Side-chain changes in a minibinder against a plant repeat protein

The target is the pentacotripeptide-repeat region of a PRORP domain-containing protein from Brassicaceae.

Target sequence: MVEGLCKQNRLDEAKQMIDSMASEGCSPDVVTFNTLINGYCKAGRVNDGMELFREMHLRGIVADTVTYNTLIHGFCQVGDYGALEKFQEMISSGVAPDTITFRIMLAGLCSKEELQKAEAMLVDLQMSVDGE

Starting minibinder: RRRRRRRRFSSPSSKEVKISVAGRLMFLVMRHALRADPSGYEKQYLRVKRILISVIIDDDDDDDAFDEDDIFSLESQMDSLYLFFVSELA

Predicted structure:
Amino acid sequence: MVEGLCKQNRLDEAKQMIDSMASEGCSPDVVTFNTLINGYCKAGRVNDGMELFREMHLRGIVADTVTYNTLIHGFCQVGDYGALEKFQEMISSGVAPDTITFRIMLAGLCSKEELQKAEAMLVDLQMSVDGE
Amino acid sequence: RRRRRRRRFSSPSSKEVKISVAGRLMFLVMRHALRADPSGYEKQYLRVKRILISVIIDDDDDDDAFDEDDIFSLESQMDSLYLFFVSELA
Repeated sequence: MVEGLCKQNRLDEAKQMIDSMASEGCSPDVVTFNTLINGYCKAGRVNDGMELFREMHLRGIVADTVTYNTLIHGFCQVGDYGALEKFQEMISSGVAPDTITFRIMLAGLCSKEELQKAEAMLVDLQMSVDGE
Repeated sequence: RRRRRRRRFSSPSSKEVKISVAGRLMFLVMRHALRADPSGYEKQYLRVKRILISVIIDDDDDDDAFDEDDIFSLESQMDSLYLFFVSELA
């Protein structure tokens, strides 16, 4: 039901559903946001998923590994370098990547073989150079 | 004179791409671990190394499975990254 909402409905209606849950005594939590973010990302609407990510932060709900995995997967689905940016943000925020994180990253980055080859060559050059 | 090539001299294999991407991901983790928790980076390295090897082995069963030489190459690349970051610690 939530997933179908994300394909067909405006982001305003998703936010209203979140508010409705609170009024019914069901406090929205990280799982609520992760489910909605996933629905938008599966619909190819990763920017709407990002807006919900910002909304969960505004409401004091702390993003977890599932939150970042969902966004990373969404960026990979649309072929956006945002996946790498979110991975770095996940790490810098102290949220540990897990097996699912690395599976999504490998699948997404490997699907752009030519670009991955160029980036891997740059990484290899950095590893060969003294840190200065 | 005309040269017949697709795009470049040679294309990397699916295994080579996976090894390179795994190295890139390890690099990003280790760079951050060095900044954030210099005393705990070895534990993070070992954890991420095991995860990456496991994911790569699981993910490639359709066409071209990683053999012992492929796994050795991957581990050697990741160990080289680790030694590089160890040498960068003050």

All structures here are computed, and every change in binding is a model's prediction rather than a measurement.

The first binder mutant, R8S/S11A, is predicted to bind about as well as the starting design. Position 8, in helix 1, and position 11, in the following loop, make no lasting contact with the target before or after mutation. A salt bridge appears between binder R35 and target E132 without evident benefit. The starting design remains the incumbent, the best design so far and the parent of the next mutant.

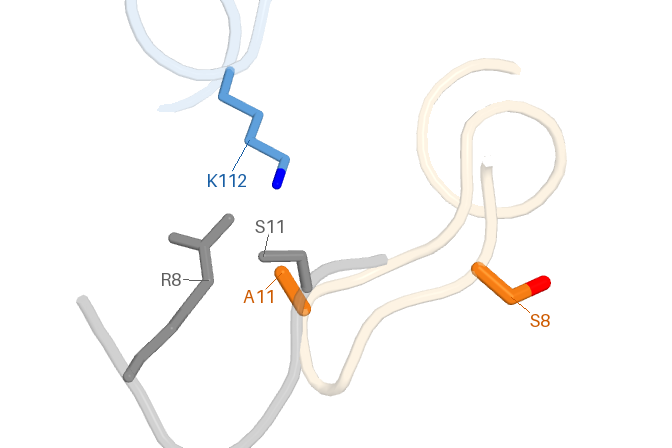
R8S/S11A near target K112, with the old binder laid onto the new pose, old side chains in gray, new ones in orange and target residues in blue. These views use one predicted model apiece and draw its polar contacts as dashes; the discussion ignores those that don't recur across predictions.

V48I/F84M is predicted to impair binding. In helix 3, isoleucine rests against target F102 just as valine does. In helix 4, binder F84 packs against target V129, whereas the flexible methionine only grazes target Q126. Losing the ring's contact may be the cost, although the two mutations are not tested separately.

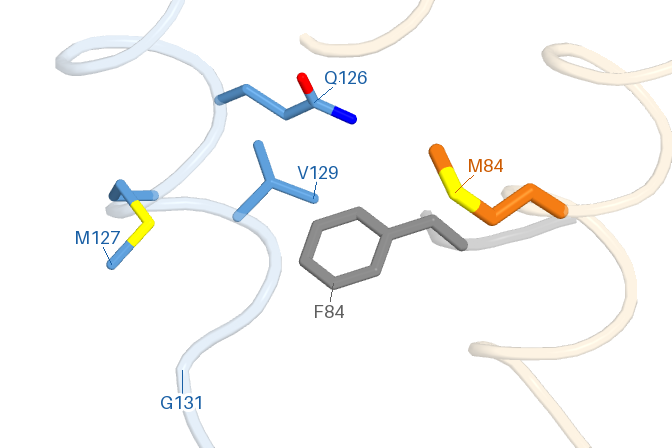
F84M beside target Q126, M127 and V129.

With R8P/H32D, the modelled interaction gets weaker. Position 8 stays clear of the target. Binder H32, in helix 2, lies against target I91 and S92 and hydrogen-bonds to the I91 backbone; aspartate keeps both neighbors but bonds to the S92 backbone instead. A charge beside nonpolar I91 may be unfavorable, or proline may disturb helix 1. A new salt bridge from binder D58 to target R103 does not make up the difference.

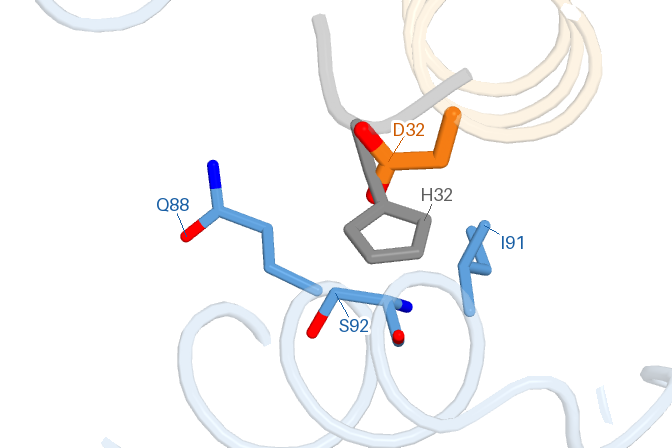
H32D with target Q88, I91 and S92.

L25M/H32R is expected to be a much weaker binder, and the model finds no reliable placement for it. In the incumbent, L25 of helix 2 sits among target F87, F102, M105 and L106. Methionine preserves the nonpolar character but changes the shape, while arginine puts a long, charged chain in place of the histidine ring. Either could upset the fit.

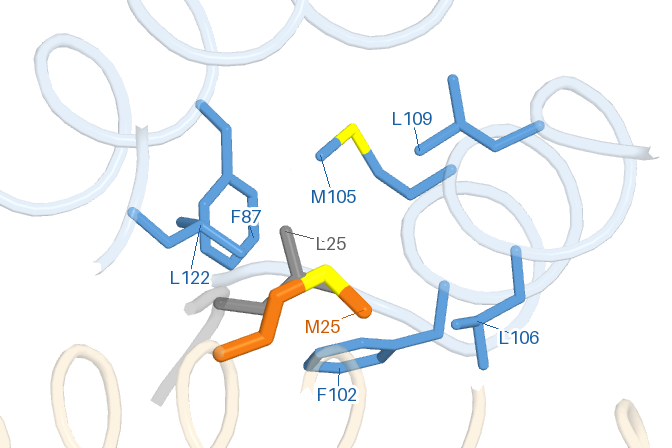
L25M among target F87, F102, M105 and L106.

R31Q/F84N is predicted to bind worse. Binder R31, in helix 2, only brushes target Q88. In the mutant's shifted pose, Q31 meets target V129 and binder D58 pairs with target R103, but the small, polar N84 holds no steady contact. As with F84M, giving up the aromatic ring is a plausible cause.

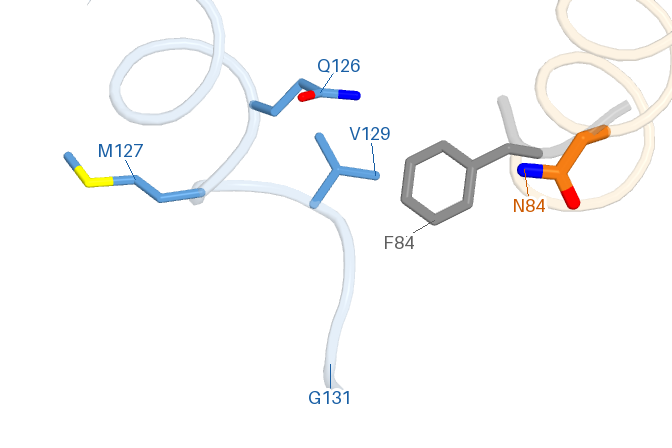
F84N near target Q126, M127 and V129.

L25R/F84L is predicted to impair binding severely, leaving the pose uncertain. Arginine brings a charge to the position surrounded by target F87, F102, M105 and L106, where burial without an acidic partner would be costly. That is the likelier problem, though leucine also replaces the ring that meets target V129.

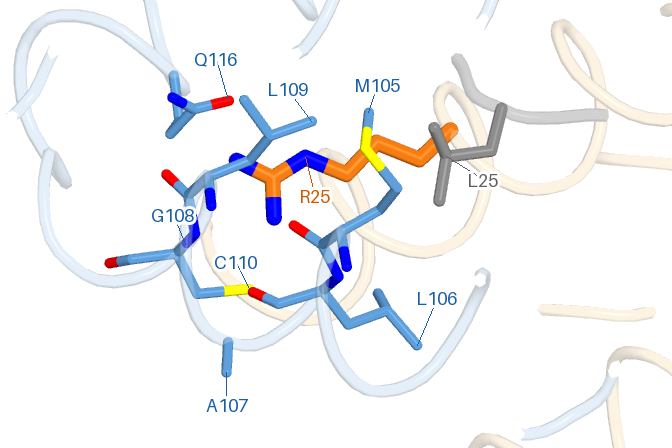
L25R laid onto the incumbent's pose, near target M105, L106 and L109.

The modelled interaction weakens with R24K/L28Y, both in helix 2. Lysine loses the arginine's faint contacts with target L84, E119 and V123. Tyrosine packs against target F87 and Q88, as leucine does, but the pose shifts and binder V29 reaches target I91. These contacts do not clearly explain the decline.

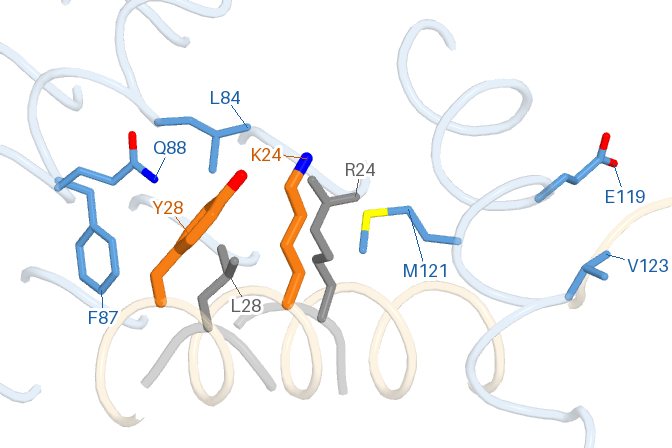
R24K/L28Y with target L84, F87, Q88, E119 and V123.

V55L/I56Y, in helix 3, is predicted to bind far worse, with no dependable pose. In the incumbent, V55 fits against target R103 and L106, and I56 just reaches L106. Both replacements are larger, so crowding between the helix and the target is a reasonable guess.

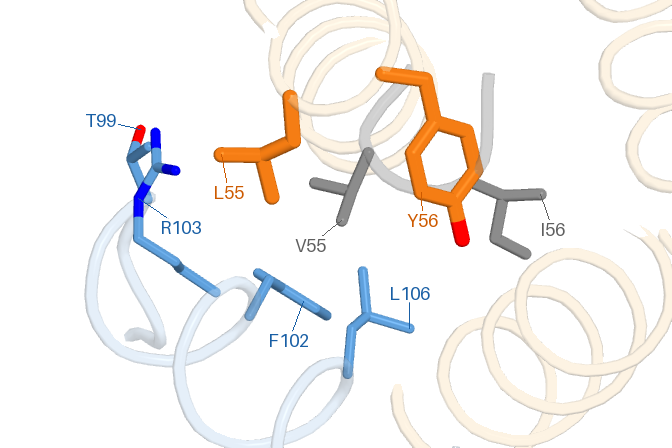
V55L/I56Y facing target T99, F102, R103 and L106.

R24L/H32R is expected to be a far weaker binder and cannot be placed with confidence. Leucine removes the charge near target E119, and arginine replaces the histidine that bonds to the backbone of target I91. H32R has now appeared in two mutants with large predicted losses, which casts suspicion on it without isolating it.

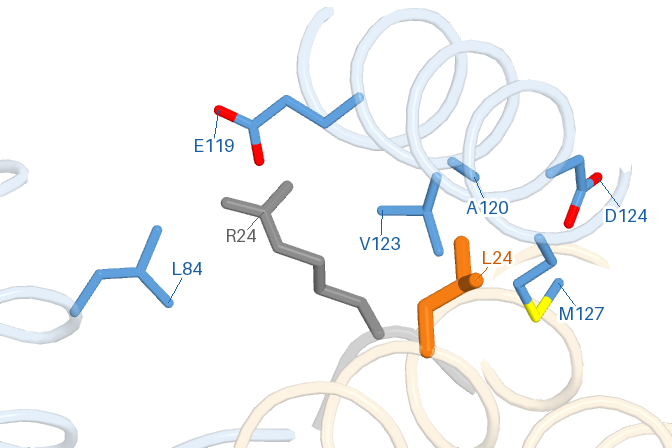
R24L laid onto the incumbent's pose, near target L84, E119 and V123.

For H32L/V48A, the modelled interaction gets much weaker and the pose is unresolved. Leucine has no side-chain group to make the histidine's hydrogen bond to target I91. Alanine shortens the side chain resting on target F102, so the pair may weaken the hold of helices 2 and 3 together.

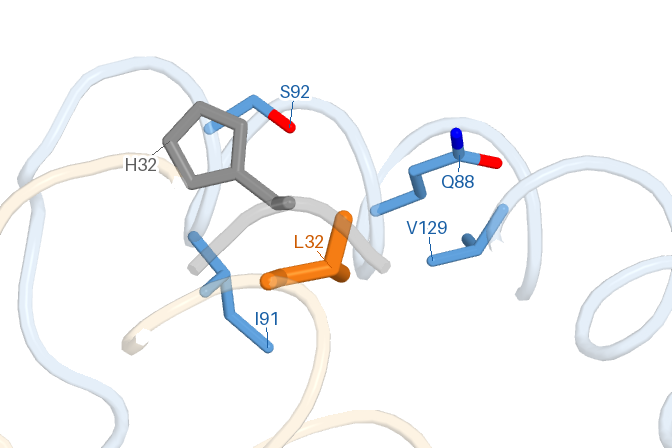
H32L with target Q88, I91 and S92.

V21T/V55D is predicted to impair binding greatly, and no convincing complex emerges. Binder V21, in helix 2, normally lies against target L106, L109 and C110, and V55 against target R103 and L106. The mutations bring a hydroxyl and a carboxylate to largely nonpolar surroundings. Aspartate might pair with R103, but the cost of shedding water beside L106 may be greater.

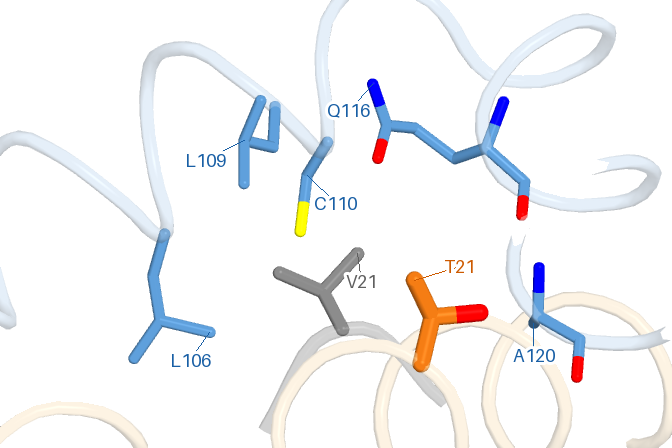
V21T laid onto the incumbent's pose, near target L106, L109 and C110.

V21W/F27H, both in helix 2, is predicted to bind much worse and has no trustworthy pose. Tryptophan is nonpolar enough for target L106 and L109 but may be too bulky for the space valine fills. Binder F27 only skims target Q126, making it the less likely source of the loss.

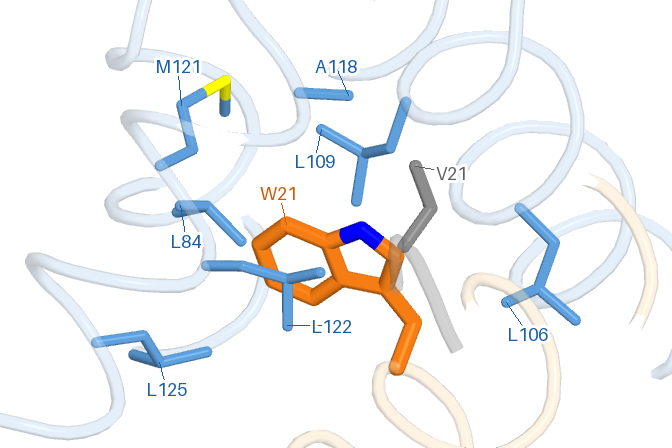
V21W among target L106, L109, A118 and L122.

D58E/D62E is predicted to improve binding. In helix 3, D58 scarcely reaches target R103, whereas glutamate, longer by one methylene, forms a salt bridge with it. Loop position 62 has no stable target contact with either residue. The extra reach at 58 is the likeliest explanation, and this mutant becomes the incumbent.

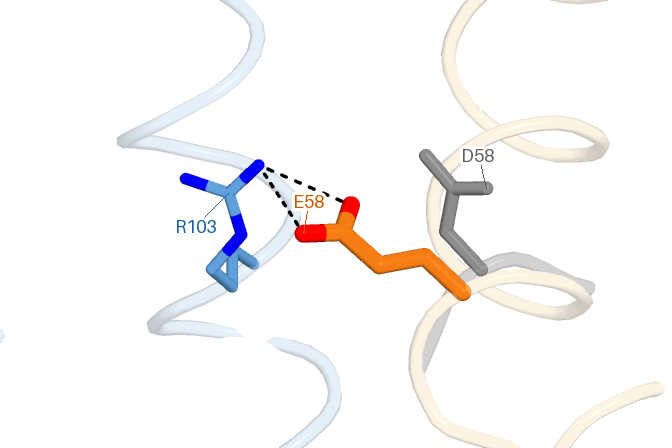
D58E beside target R103.

With L28F/I51E, the modelled interaction gets stronger. Binder L28 packs against target L84, F87 and Q88; phenylalanine keeps F87 and extends to I91, L122, L125, Q126 and V129, a mostly nonpolar surface suited to a broad ring. In helix 3, I51 touches target T99 and F102, while glutamate leaves F102 and adds a hydrogen bond to T99.

The pose shifts as well. Binder V21 leaves target L106 and L109, binder V17 moves from target C110 to Q116 and E119, and binder S14 meets target K112. The gain may therefore come from the new seating as a whole rather than from one side chain. Both mutations join the incumbent.

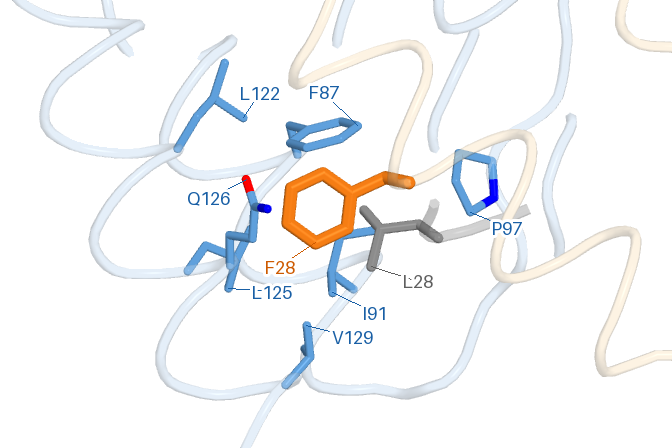
L28F with target F87, I91, L122 and L125, the old binder laid onto the new pose.

F9I/V17R is expected to be a much weaker binder, with its placement in doubt. Binder F9, in helix 1, has no regular target contact, but V17, in helix 2, now nestles against target L115, Q116 and E119. Despite the nearby glutamate, arginine may be too long for this site and too close to target K112. An effect of F9I on the binder's own fold is also possible.

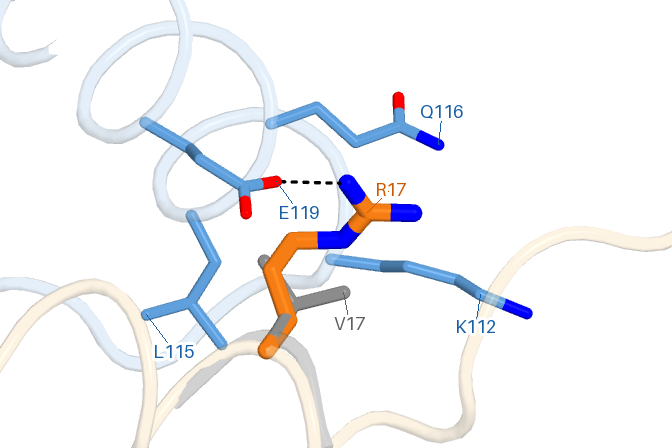
V17R near target K112, L115, Q116 and E119.

V21F/V55D is predicted to bind far worse, and the model settles on no pose. Binder V21 now faces target L115, A118 and E119, where a ring may not fit. Aspartate at 55 would put a charge against target F102 as well as R103. Both mutants containing V55D fare very poorly in the predictions, though each also alters V21.

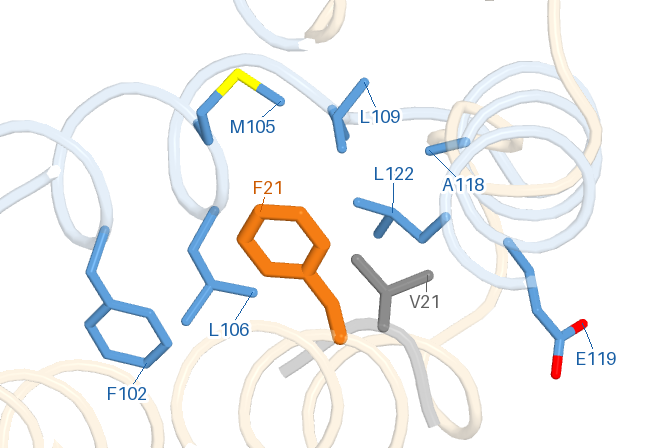
V21F laid onto the incumbent's pose, near target L109, A118, E119 and L122.

R31L/I56V is predicted to improve binding. Leucine gives up the arginine's contact with target V129, and binder F27 and F28 lose that residue too. Valine at 56 stays against target F102, as isoleucine does. The contacts do not account for the gain, and the mutant becomes the incumbent.

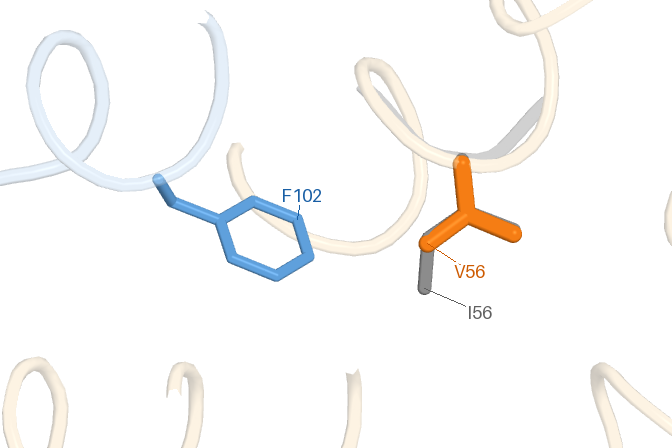
I56V against target F102.

H32D/E88K is predicted to impair binding sharply, leaving no credible pose. Binder H32 now rests on A96 and P97 in a target loop, which offer no positive charge to balance aspartate. Binder E88, in helix 4, makes no persistent target contact, so H32D is the more obvious suspect, although the charge reversal could act indirectly.

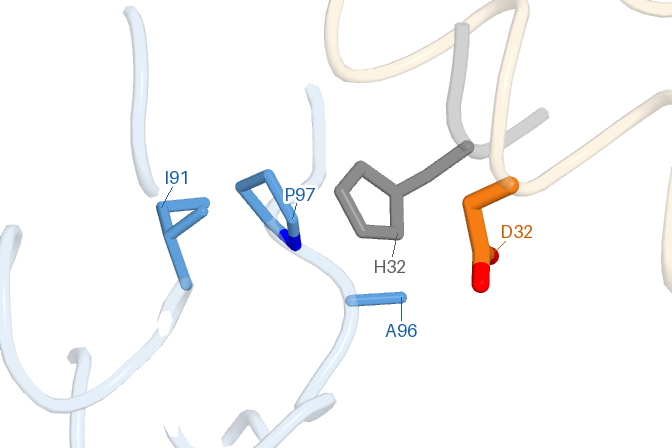
H32D laid onto the incumbent's pose, near target I91, A96 and P97.

The best design overall carries L28F/R31L/I51E/I56V/D58E/D62E. It is predicted to bind far better than the starting design, and its interface is modelled with confidence.

Final minibinder: RRRRRRRRFSSPSSKEVKISVAGRLMFFVMLHALRADPSGYEKQYLRVKRELISVVIEDDDEDDAFDEDDIFSLESQMDSLYLFFVSELA

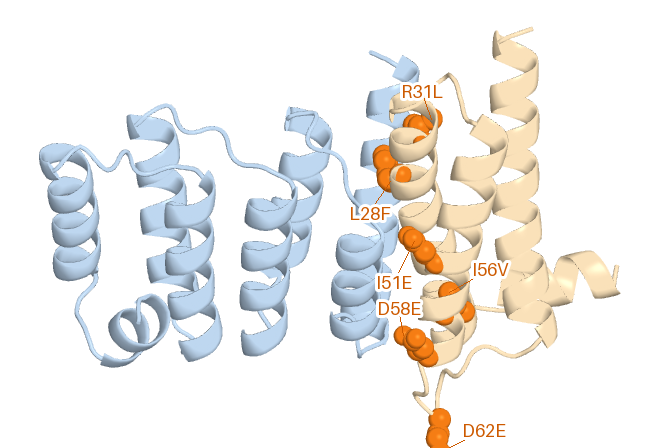
The final complex, with the target in pale blue, the binder in pale orange and side chains that differ from the start as orange spheres.

The predictions favor a nonpolar center carried by binder helices 2 and 3. Binder L25 sits among target F87, F102, M105 and L122, and the ring of binder F28 covers target F87, I91, L122 and L125. Binder A22, M26, L52, V55 and V56 gather around target F102. Compact valines at binder positions 17 and 21 suit the surface near target L115 and E119, and histidine, against target A96 and P97, is the preferred residue among those tried at 32.

Polar residues are favored where they can reach a partner: binder E58 with target R103, E51 with T99, S20 with E119, and R24 with Q126. The changes to avoid appear to be a charge at binder position 17, 25, 32 or 55, extra bulk at 17, 21, 55 or 56, and, at least in the starting pose, loss of the ring at 84. Because every mutant changes two residues, these preferences are inferences about individual positions.